The surface this nanobody covers on small ribosomal subunit protein bS20, from a Deltaproteobacteria bacterium, is mostly helical, with glutamates and lysines set among small hydrophobic patches.

Target sequence: MAHIKSAKKRIRQNEKRRLRNQAVKTRFRNLIKECRLAISAGKKEEAEQVFKKTKSAIARAVSKGVIHKNTGSRYISRLNQLLNRVSQKSQ

Starting nanobody: QVQLQESGGGLVQPGGSLRLSCAASGSNGDLARMGWYRQAPGKQRELVAAITRYGVTTYADSVKGRFTISRDNAKNTVYLQMNSLKPEDTAVYYCTAIGYDIEPLYWGQGTQVTVSS

This is the structural model for those sequences.
């Protein structure tokens, strides 16, 4: 009886964690895409605003253990390099 | 395969308000950016406002402080609240949307906004 109740609680907690982790992943991945979309369109001010949100979402993903710190840093560095290029285009 | 349905245009006196709505169908939550362009007679089409899925907004300088863009991601709907309307706001207003894969850029058929005494 206690063994079965313990297993049911664990299943519910694992599913809740899975859904939260999936949402954290989806948010930072979509924000990276939004940032790249704005960069490719030459929209510097929009890209910078999206980048601020993207950095925050990546930091949250690292904090929750969804991605490794080094992976998060790599995403930020690559986006920052792309952002520097958009200052050379006028649209 | 995305279709944009605009509503809320009409005739209004200077200083009045209108709220435009645009609902997207045919794309389940894949719209990265939605917005509004306008074209006055004899003028080039210009950006009015845009909003990304996660809430980054862009406004033309001529409408800042008077217009507010918002979106409901669950309904794939974008709204433009237009306050303190002026005669120079008279134009056909077009809803736009773009997916995360950059193509295609979708356009509505337009809704007329006329600000006249």
């Amino acid at each position: 009886m206690a063994h079965i109740k313990s297993a049911k609680k664990r299943i519910r907690q694992n599913e809740k964690r899975r859904l939260r982790n999936q949402a954290v992943k989806t948010r930072f991945r979509n924000l990276i895409k939004e940032c790249r979309l704005a960069i490719s369109a030459g929209k510097k001010e929009e890209a910078e605003q999206v980048f601020k949100k993207t950095k925050s979402a990546i930091a949250r993903a690292v904090s929750k253990g969804v991605i490794h710190k080094n992976t998060g840093s790599r995403y930020i560095s690559r986006l920052n390099q792309l952002l520097n290029r958009v200052s050379q285009k006028s649209q | 395969q995305v279709q944009l349905q605009e509503s809320g245009g009409g005739l209004v006196q200077p200083g009045g308000s209108l709220r435009l709505s645009c609902a997207a169908s045919g794309s389940n939550g894949d719209l990265a950016r939605m917005g509004w362009y306008r074209q006055a007679p004899g003028k080039q089409r210009e950006l009015v406002a845009a909003i990304t899925r996660y809430g980054v907004t862009t406004y033309a300088d001529s409408v800042k402080g008077r217009f507010t863009i918002s979106r409901d991601n669950a309904k794939n709907t974008v709204y433009l609240q237009m306050n303190s309307l002026k005669p120079e706001d008279t134009a056909v207003y077009y809803c736009t949307a773009i997916g995360y894969d950059i193509e295609p850029l979708y356009w509505g058929q337009g809704t007329q906004v006329t600000v006249s005494s």

The structures here are computed rather than measured, so every effect on binding is a prediction too. Numbering runs sequentially along each chain, not by an antibody scheme. Each step mutates the template, our best binder so far.

At the start, the binder's R33, in CDR1, forms a salt bridge with target E46. In CDR2, T52 and T58 hydrogen-bond to target E34 and E46 respectively, while Y54 and V56 rest on helical surface. CDR3 contributes Y100 and I102.

Problem: Where does a variant with R to K at position 33, T to R at 52, R to S at 53 and T to N at 58 stand against the template?

Solution: Far behind in predicted binding, with no reliable placement on the target. Binder R33, T52 and T58 all engage target glutamates, and their polar replacements may have the wrong reach.

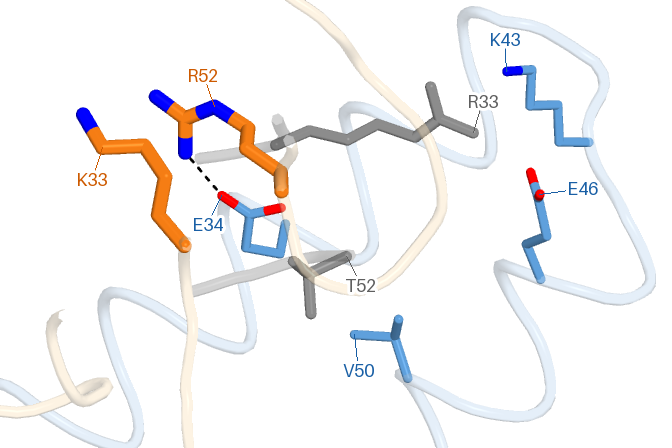
T to R at position 52 and R to K at 33, old side chains gray and new orange, with target E34, K43, E46 and V50 in blue. Here and below, any dashes link polar atoms that lie close in one sampled model; the description keeps to bonds found in a majority of the models.

Problem: Is complex formation favored by T to I at position 57 and E to L at 103?

Solution: It is predicted to be about unchanged, and the template stays. Either side chain at 57 only grazes target Q49, and neither at 103 makes lasting contact.

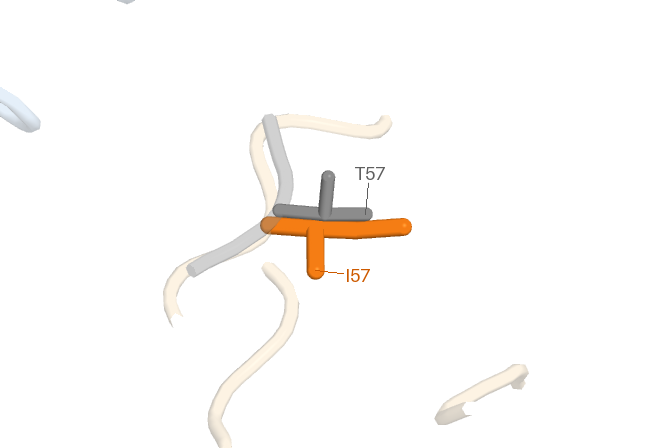
T to I at position 57, with no target residue near enough to draw.

Problem: What do T to R at position 52 and T to H at 58 do to the strength of the complex?

Solution: They weaken it greatly in the model, leaving no trustworthy pose. Arginine might seem a natural partner for target E34, but the compact, hydrogen-bonding threonines probably fit where larger residues cannot.

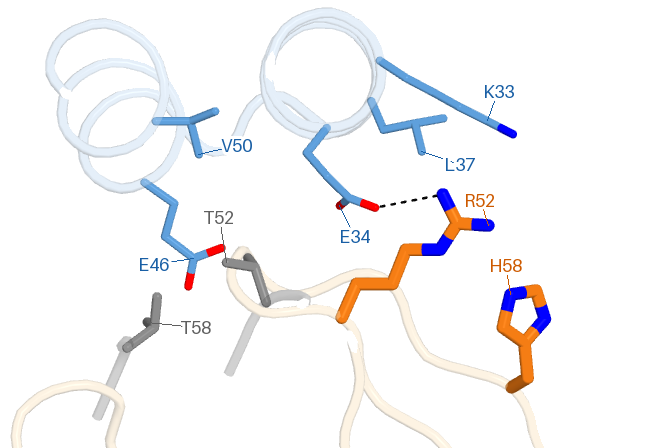
T to R at position 52 and T to H at 58, near target E34, L37 and E46.

Problem: What happens to affinity with T to S at position 52 and T to I at 58?

Solution: Predicted affinity falls sharply, and the docking becomes uncertain. Serine keeps a hydroxyl for target E34, whereas isoleucine has none for E46. That is a plausible cause, though neither mutation is tested alone.

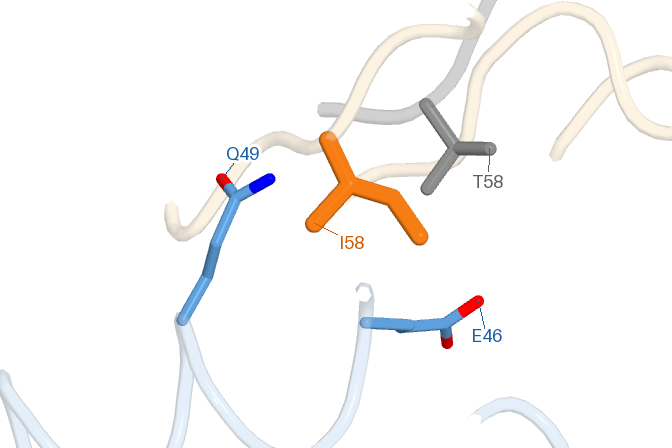
T to I at position 58, beside target E46 and Q49.

Problem: Do R to G at position 33 and I to M at 98 make a poorer binder?

Solution: Yes, a far poorer one by prediction, with no settled pose. Glycine cannot replace the salt bridge to target E46, which may matter more than binder I98's glancing touch on target L37.

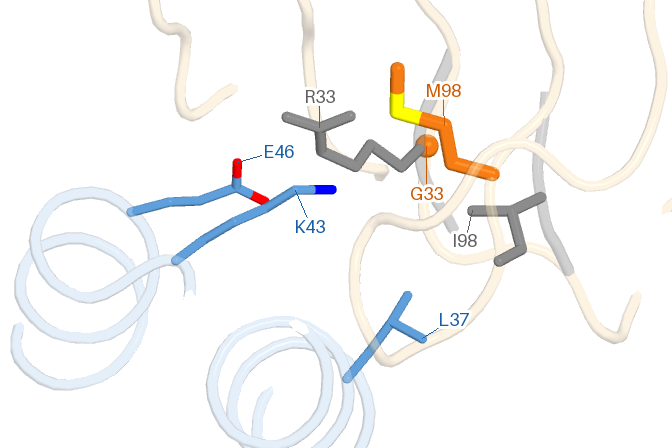
R to G at position 33 and I to M at 98, overlaid on the template's pose near target L37, K43 and E46.

Problem: Where do R to T at position 33 and Y to S at 54 leave the design?

Solution: Far behind in modeled binding, and without a clear position. Threonine is probably too short to reach target E46, and serine cannot cover the tyrosine's patch of target R27, N30, L31 and E34.

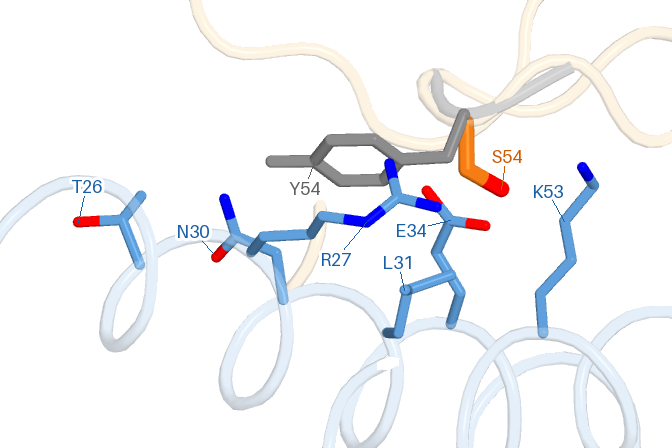
Y to S at position 54, on the template's pose near target R27, N30, L31 and E34.

Problem: Do T to G at position 52, Y to F at 54, T to I at 58 and I to L at 102 favor complex formation?

Solution: They are predicted to disfavor it strongly, and no convincing complex emerges. Phenylalanine and leucine are conservative choices, but the set strips away the hydroxyls at 52, 54 and 58, likely costing hydrogen bonds.

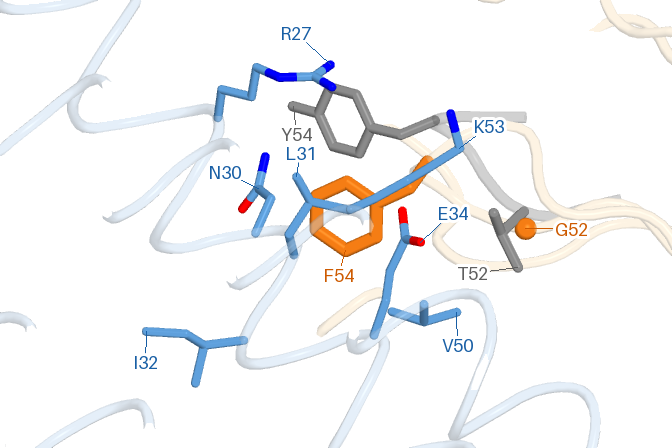
Y to F at position 54 and T to G at 52, on the template's pose near target N30, L31 and E34.

Problem: How does the complex respond to T to E at position 52, R to M at 53, Y to R at 100 and I to Y at 102?

Solution: It is computed to be much weaker, its geometry unresolved. The new glutamate may repel target E34, and the binder gives up the ring that lies across target N30, K33 and E34.

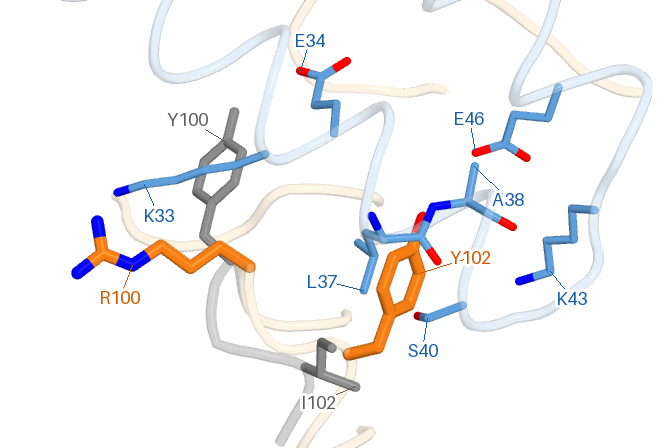
I to Y at position 102 and Y to R at 100, on the template's pose near target K33, E34 and L37.

Problem: What do Y to A at position 54 and I to R at 102 do to affinity?

Solution: Expected affinity drops steeply, with no dependable pose. Alanine removes a broad aromatic surface, and arginine puts a charge where isoleucine meets target L37. Either could contribute.

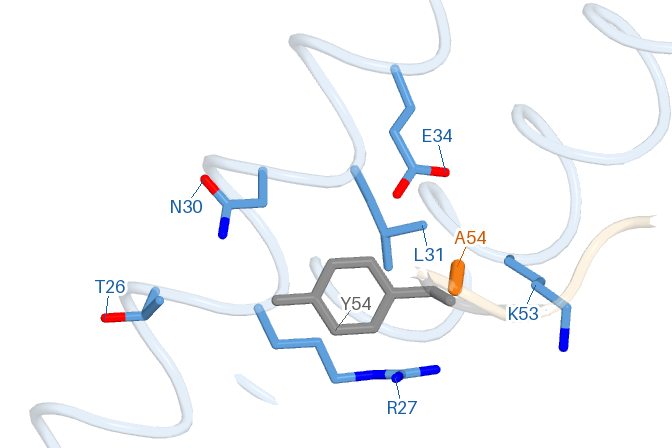
Y to A at position 54, on the template's pose near target R27, N30 and L31.

Problem: Is a variant with Y to M at position 54 and T to A at 58 a poorer binder?

Solution: Yes, far poorer in the model, which cannot place it securely. Flexible methionine may be a weak substitute for a flat ring, and alanine has no hydroxyl to offer target E46.

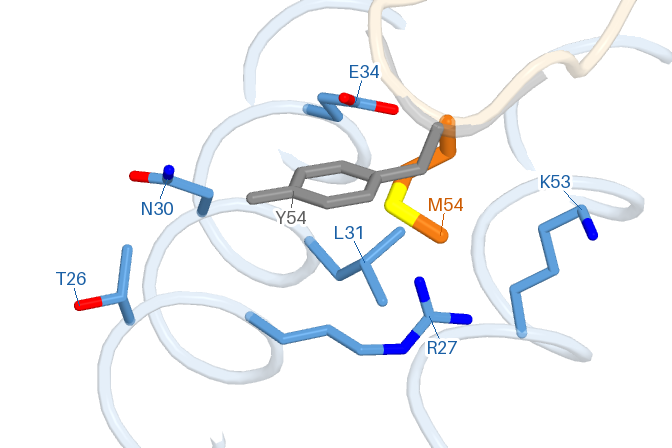
Y to M at position 54, on the template's pose near target R27, N30 and L31.

Problem: Where do R to G at position 53 and T to I at 57 put the design relative to the template?

Solution: Ahead in predicted binding, so both enter the template. Arginine only brushes target N30 and E34, while glycine hydrogen-bonds to E34 through its backbone, perhaps because the loop can settle closer. Binder I57 still just grazes target Q49, and binder Y54 loses its hydrogen bond to target N30.

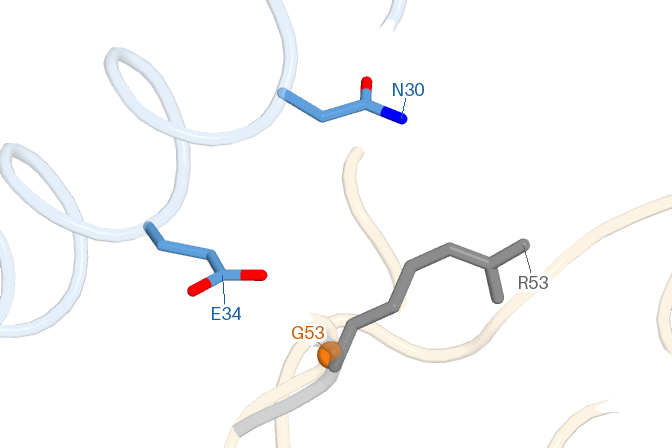
R to G at position 53, beside target N30 and E34.

Problem: Is complex formation favored by E to L at position 103 and P to R at 104?

Solution: It is strongly disfavored in the prediction, and the pose becomes unreliable. Neither original residue holds the target steadily, so the contacts do not explain this.

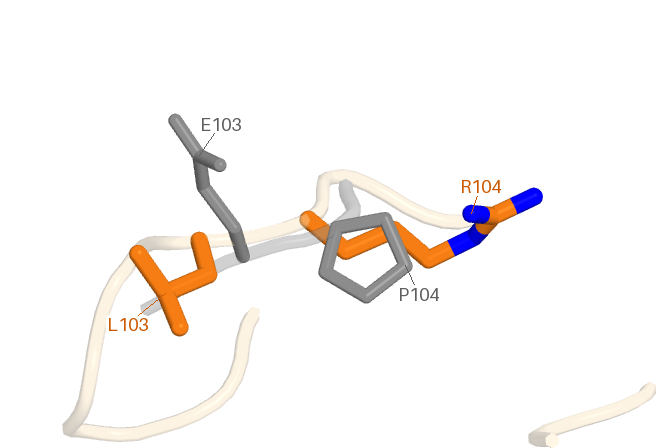
E to L at position 103 and P to R at 104, on the template's pose, with no target residue in drawing range.

Problem: What do A to N at position 32, T to N at 52, Y to E at 54 and I to Y at 98 do to the complex?

Solution: They greatly weaken the modeled complex, leaving no clear arrangement. An acid replaces the ring near target E34, inviting repulsion, and tyrosine may be too bulky where binder I98 now rests against target L37.

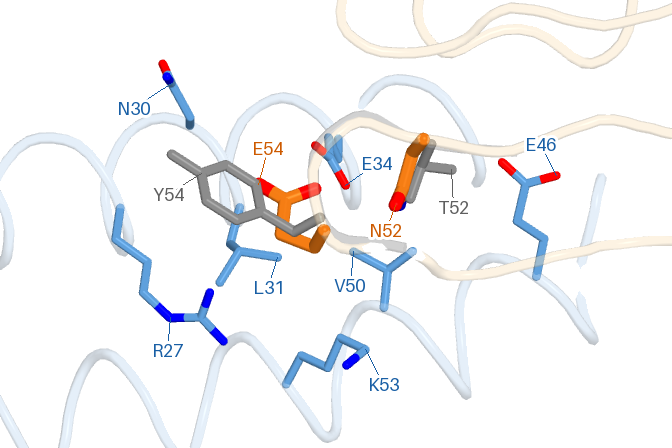
Y to E at position 54 and T to N at 52, on the template's pose near target R27, E34 and E46.

Problem: How does affinity change with D to G at position 30 and E to L at 103?

Solution: Predicted affinity rises, and both mutations are carried forward. Neither position touches the target steadily before or after, and binder Y54 stops packing against target E34, so contacts offer no explanation. Shedding negative charge seems an incomplete answer, since the mutation at 103 also appears in steps that bring no gain.

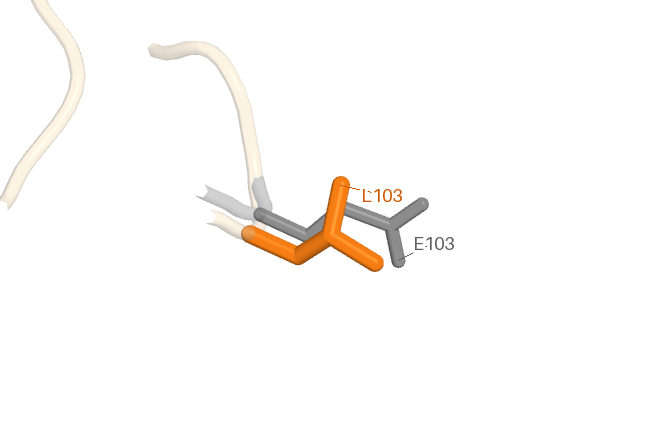
E to L at position 103, with no target residue close enough to show.

Problem: Do T to I at position 52, V to P at 56, I to F at 98 and Y to E at 100 make a poorer binder?

Solution: Yes, a much poorer predicted binder, with no credible docking. The hydroxyls at 52 and 100 that serve target E34 disappear, and proline may distort the stretch where valine meets target E46, Q49, V50 and K53.

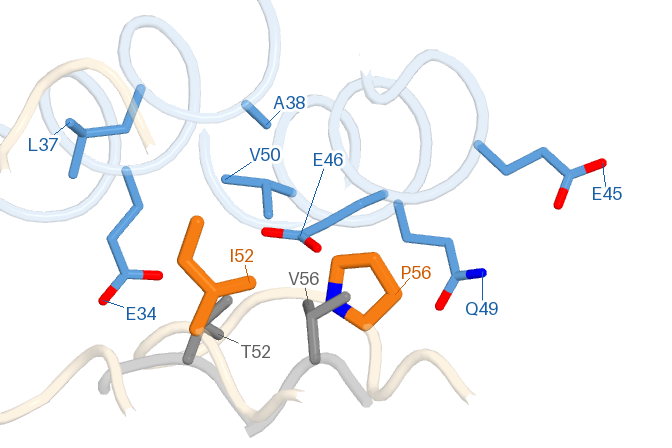
V to P at position 56 and T to I at 52, on the template's pose near target E34, E46, Q49 and V50.

Problem: Where does a variant with Y to D at position 54 and Y to Q at 100 stand?

Solution: Far behind the template in computed binding, its placement uncertain. Both rings lie against the helix around target N30, and smaller polar side chains probably cannot match their coverage.

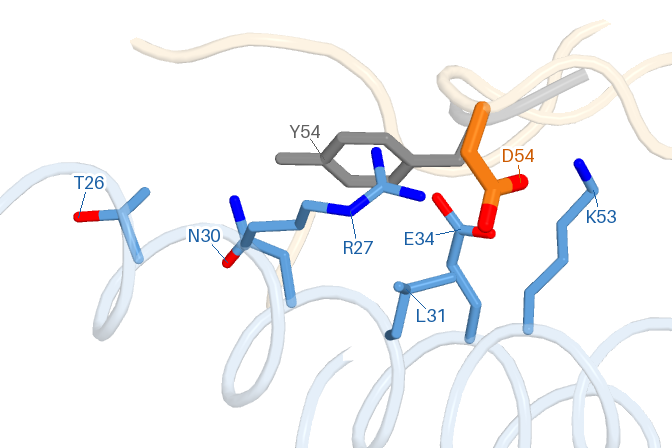
Y to D at position 54, on the template's pose near target R27, N30, L31 and E34.

Problem: Do N to I at position 28, G to P at 99, I to N at 102 and P to R at 104 favor complex formation?

Solution: They are predicted to favor it, and all four join the template. None of the new residues makes steady contact, and position 102 lets go of target L37. However, binder Y100 gains a backbone hydrogen bond to target K33. CDR3 may be reshaped, though no single mutation can take the credit.

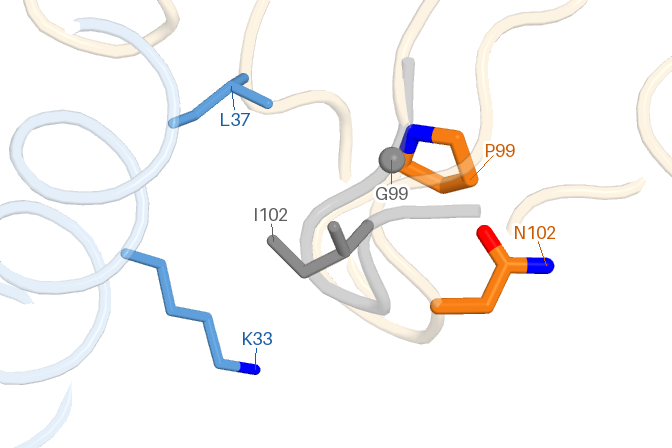
I to N at position 102 and G to P at 99, near target K33 and L37.

Problem: What do T to K at position 58 and Y to Q at 100 do to the strength of the complex?

Solution: Its predicted strength falls sharply, with no reliable pose, so the template stands. Lysine complements target E46 in charge but may be too long to replace threonine, while glutamine lacks the ring that covers target N30, K33 and E34.

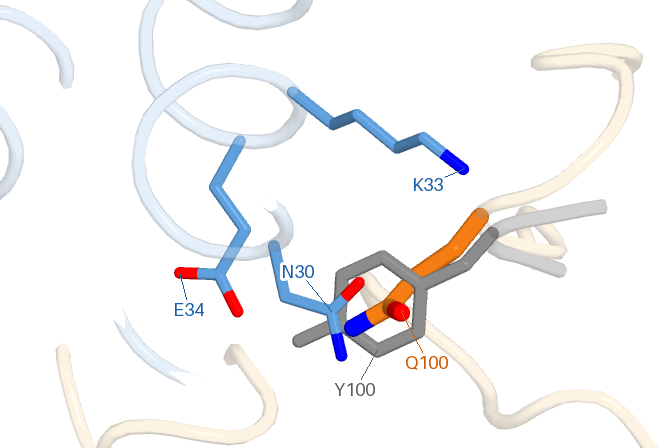
Y to Q at position 100, on the template's pose near target N30, K33 and E34.

The best design is this last template, carrying I28, G30, G53, I57, P99, N102, L103 and R104. It is predicted to bind far better than the start, with a confidently modeled interface.

Final sequence: QVQLQESGGGLVQPGGSLRLSCAASGSIGGLARMGWYRQAPGKQRELVAAITGYGVITYADSVKGRFTISRDNAKNTVYLQMNSLKPEDTAVYYCTAIPYDNLRLYWGQGTQVTVSS

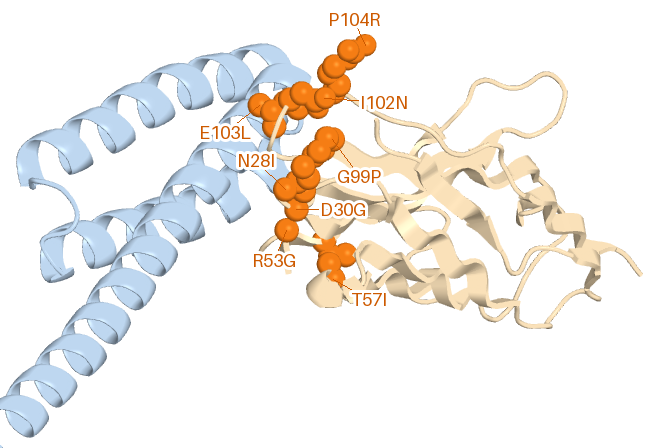
The final complex, target pale blue and binder pale orange, with side chains that differ from the start as orange spheres.

So what does this target want? The predictions favor a binder that satisfies target E34 and E46, using compact threonines at 52 and 58, a glycine backbone at 53 and a salt-bridging arginine at 33. They also favor tyrosines at 54 and 100 to cover the helix around target N30, valine at 56 against target V50, and isoleucine at 98 against target L37.

Avoid lengthening those threonines or removing their hydroxyls, replacing the rings, shortening binder R33, or bringing acids near target E34. Because the mutations come in groups, these rules are inferences. The predicted gains all keep the binder's R33, T52, Y54, V56, T58 and Y100 intact while changing the loop residues around them.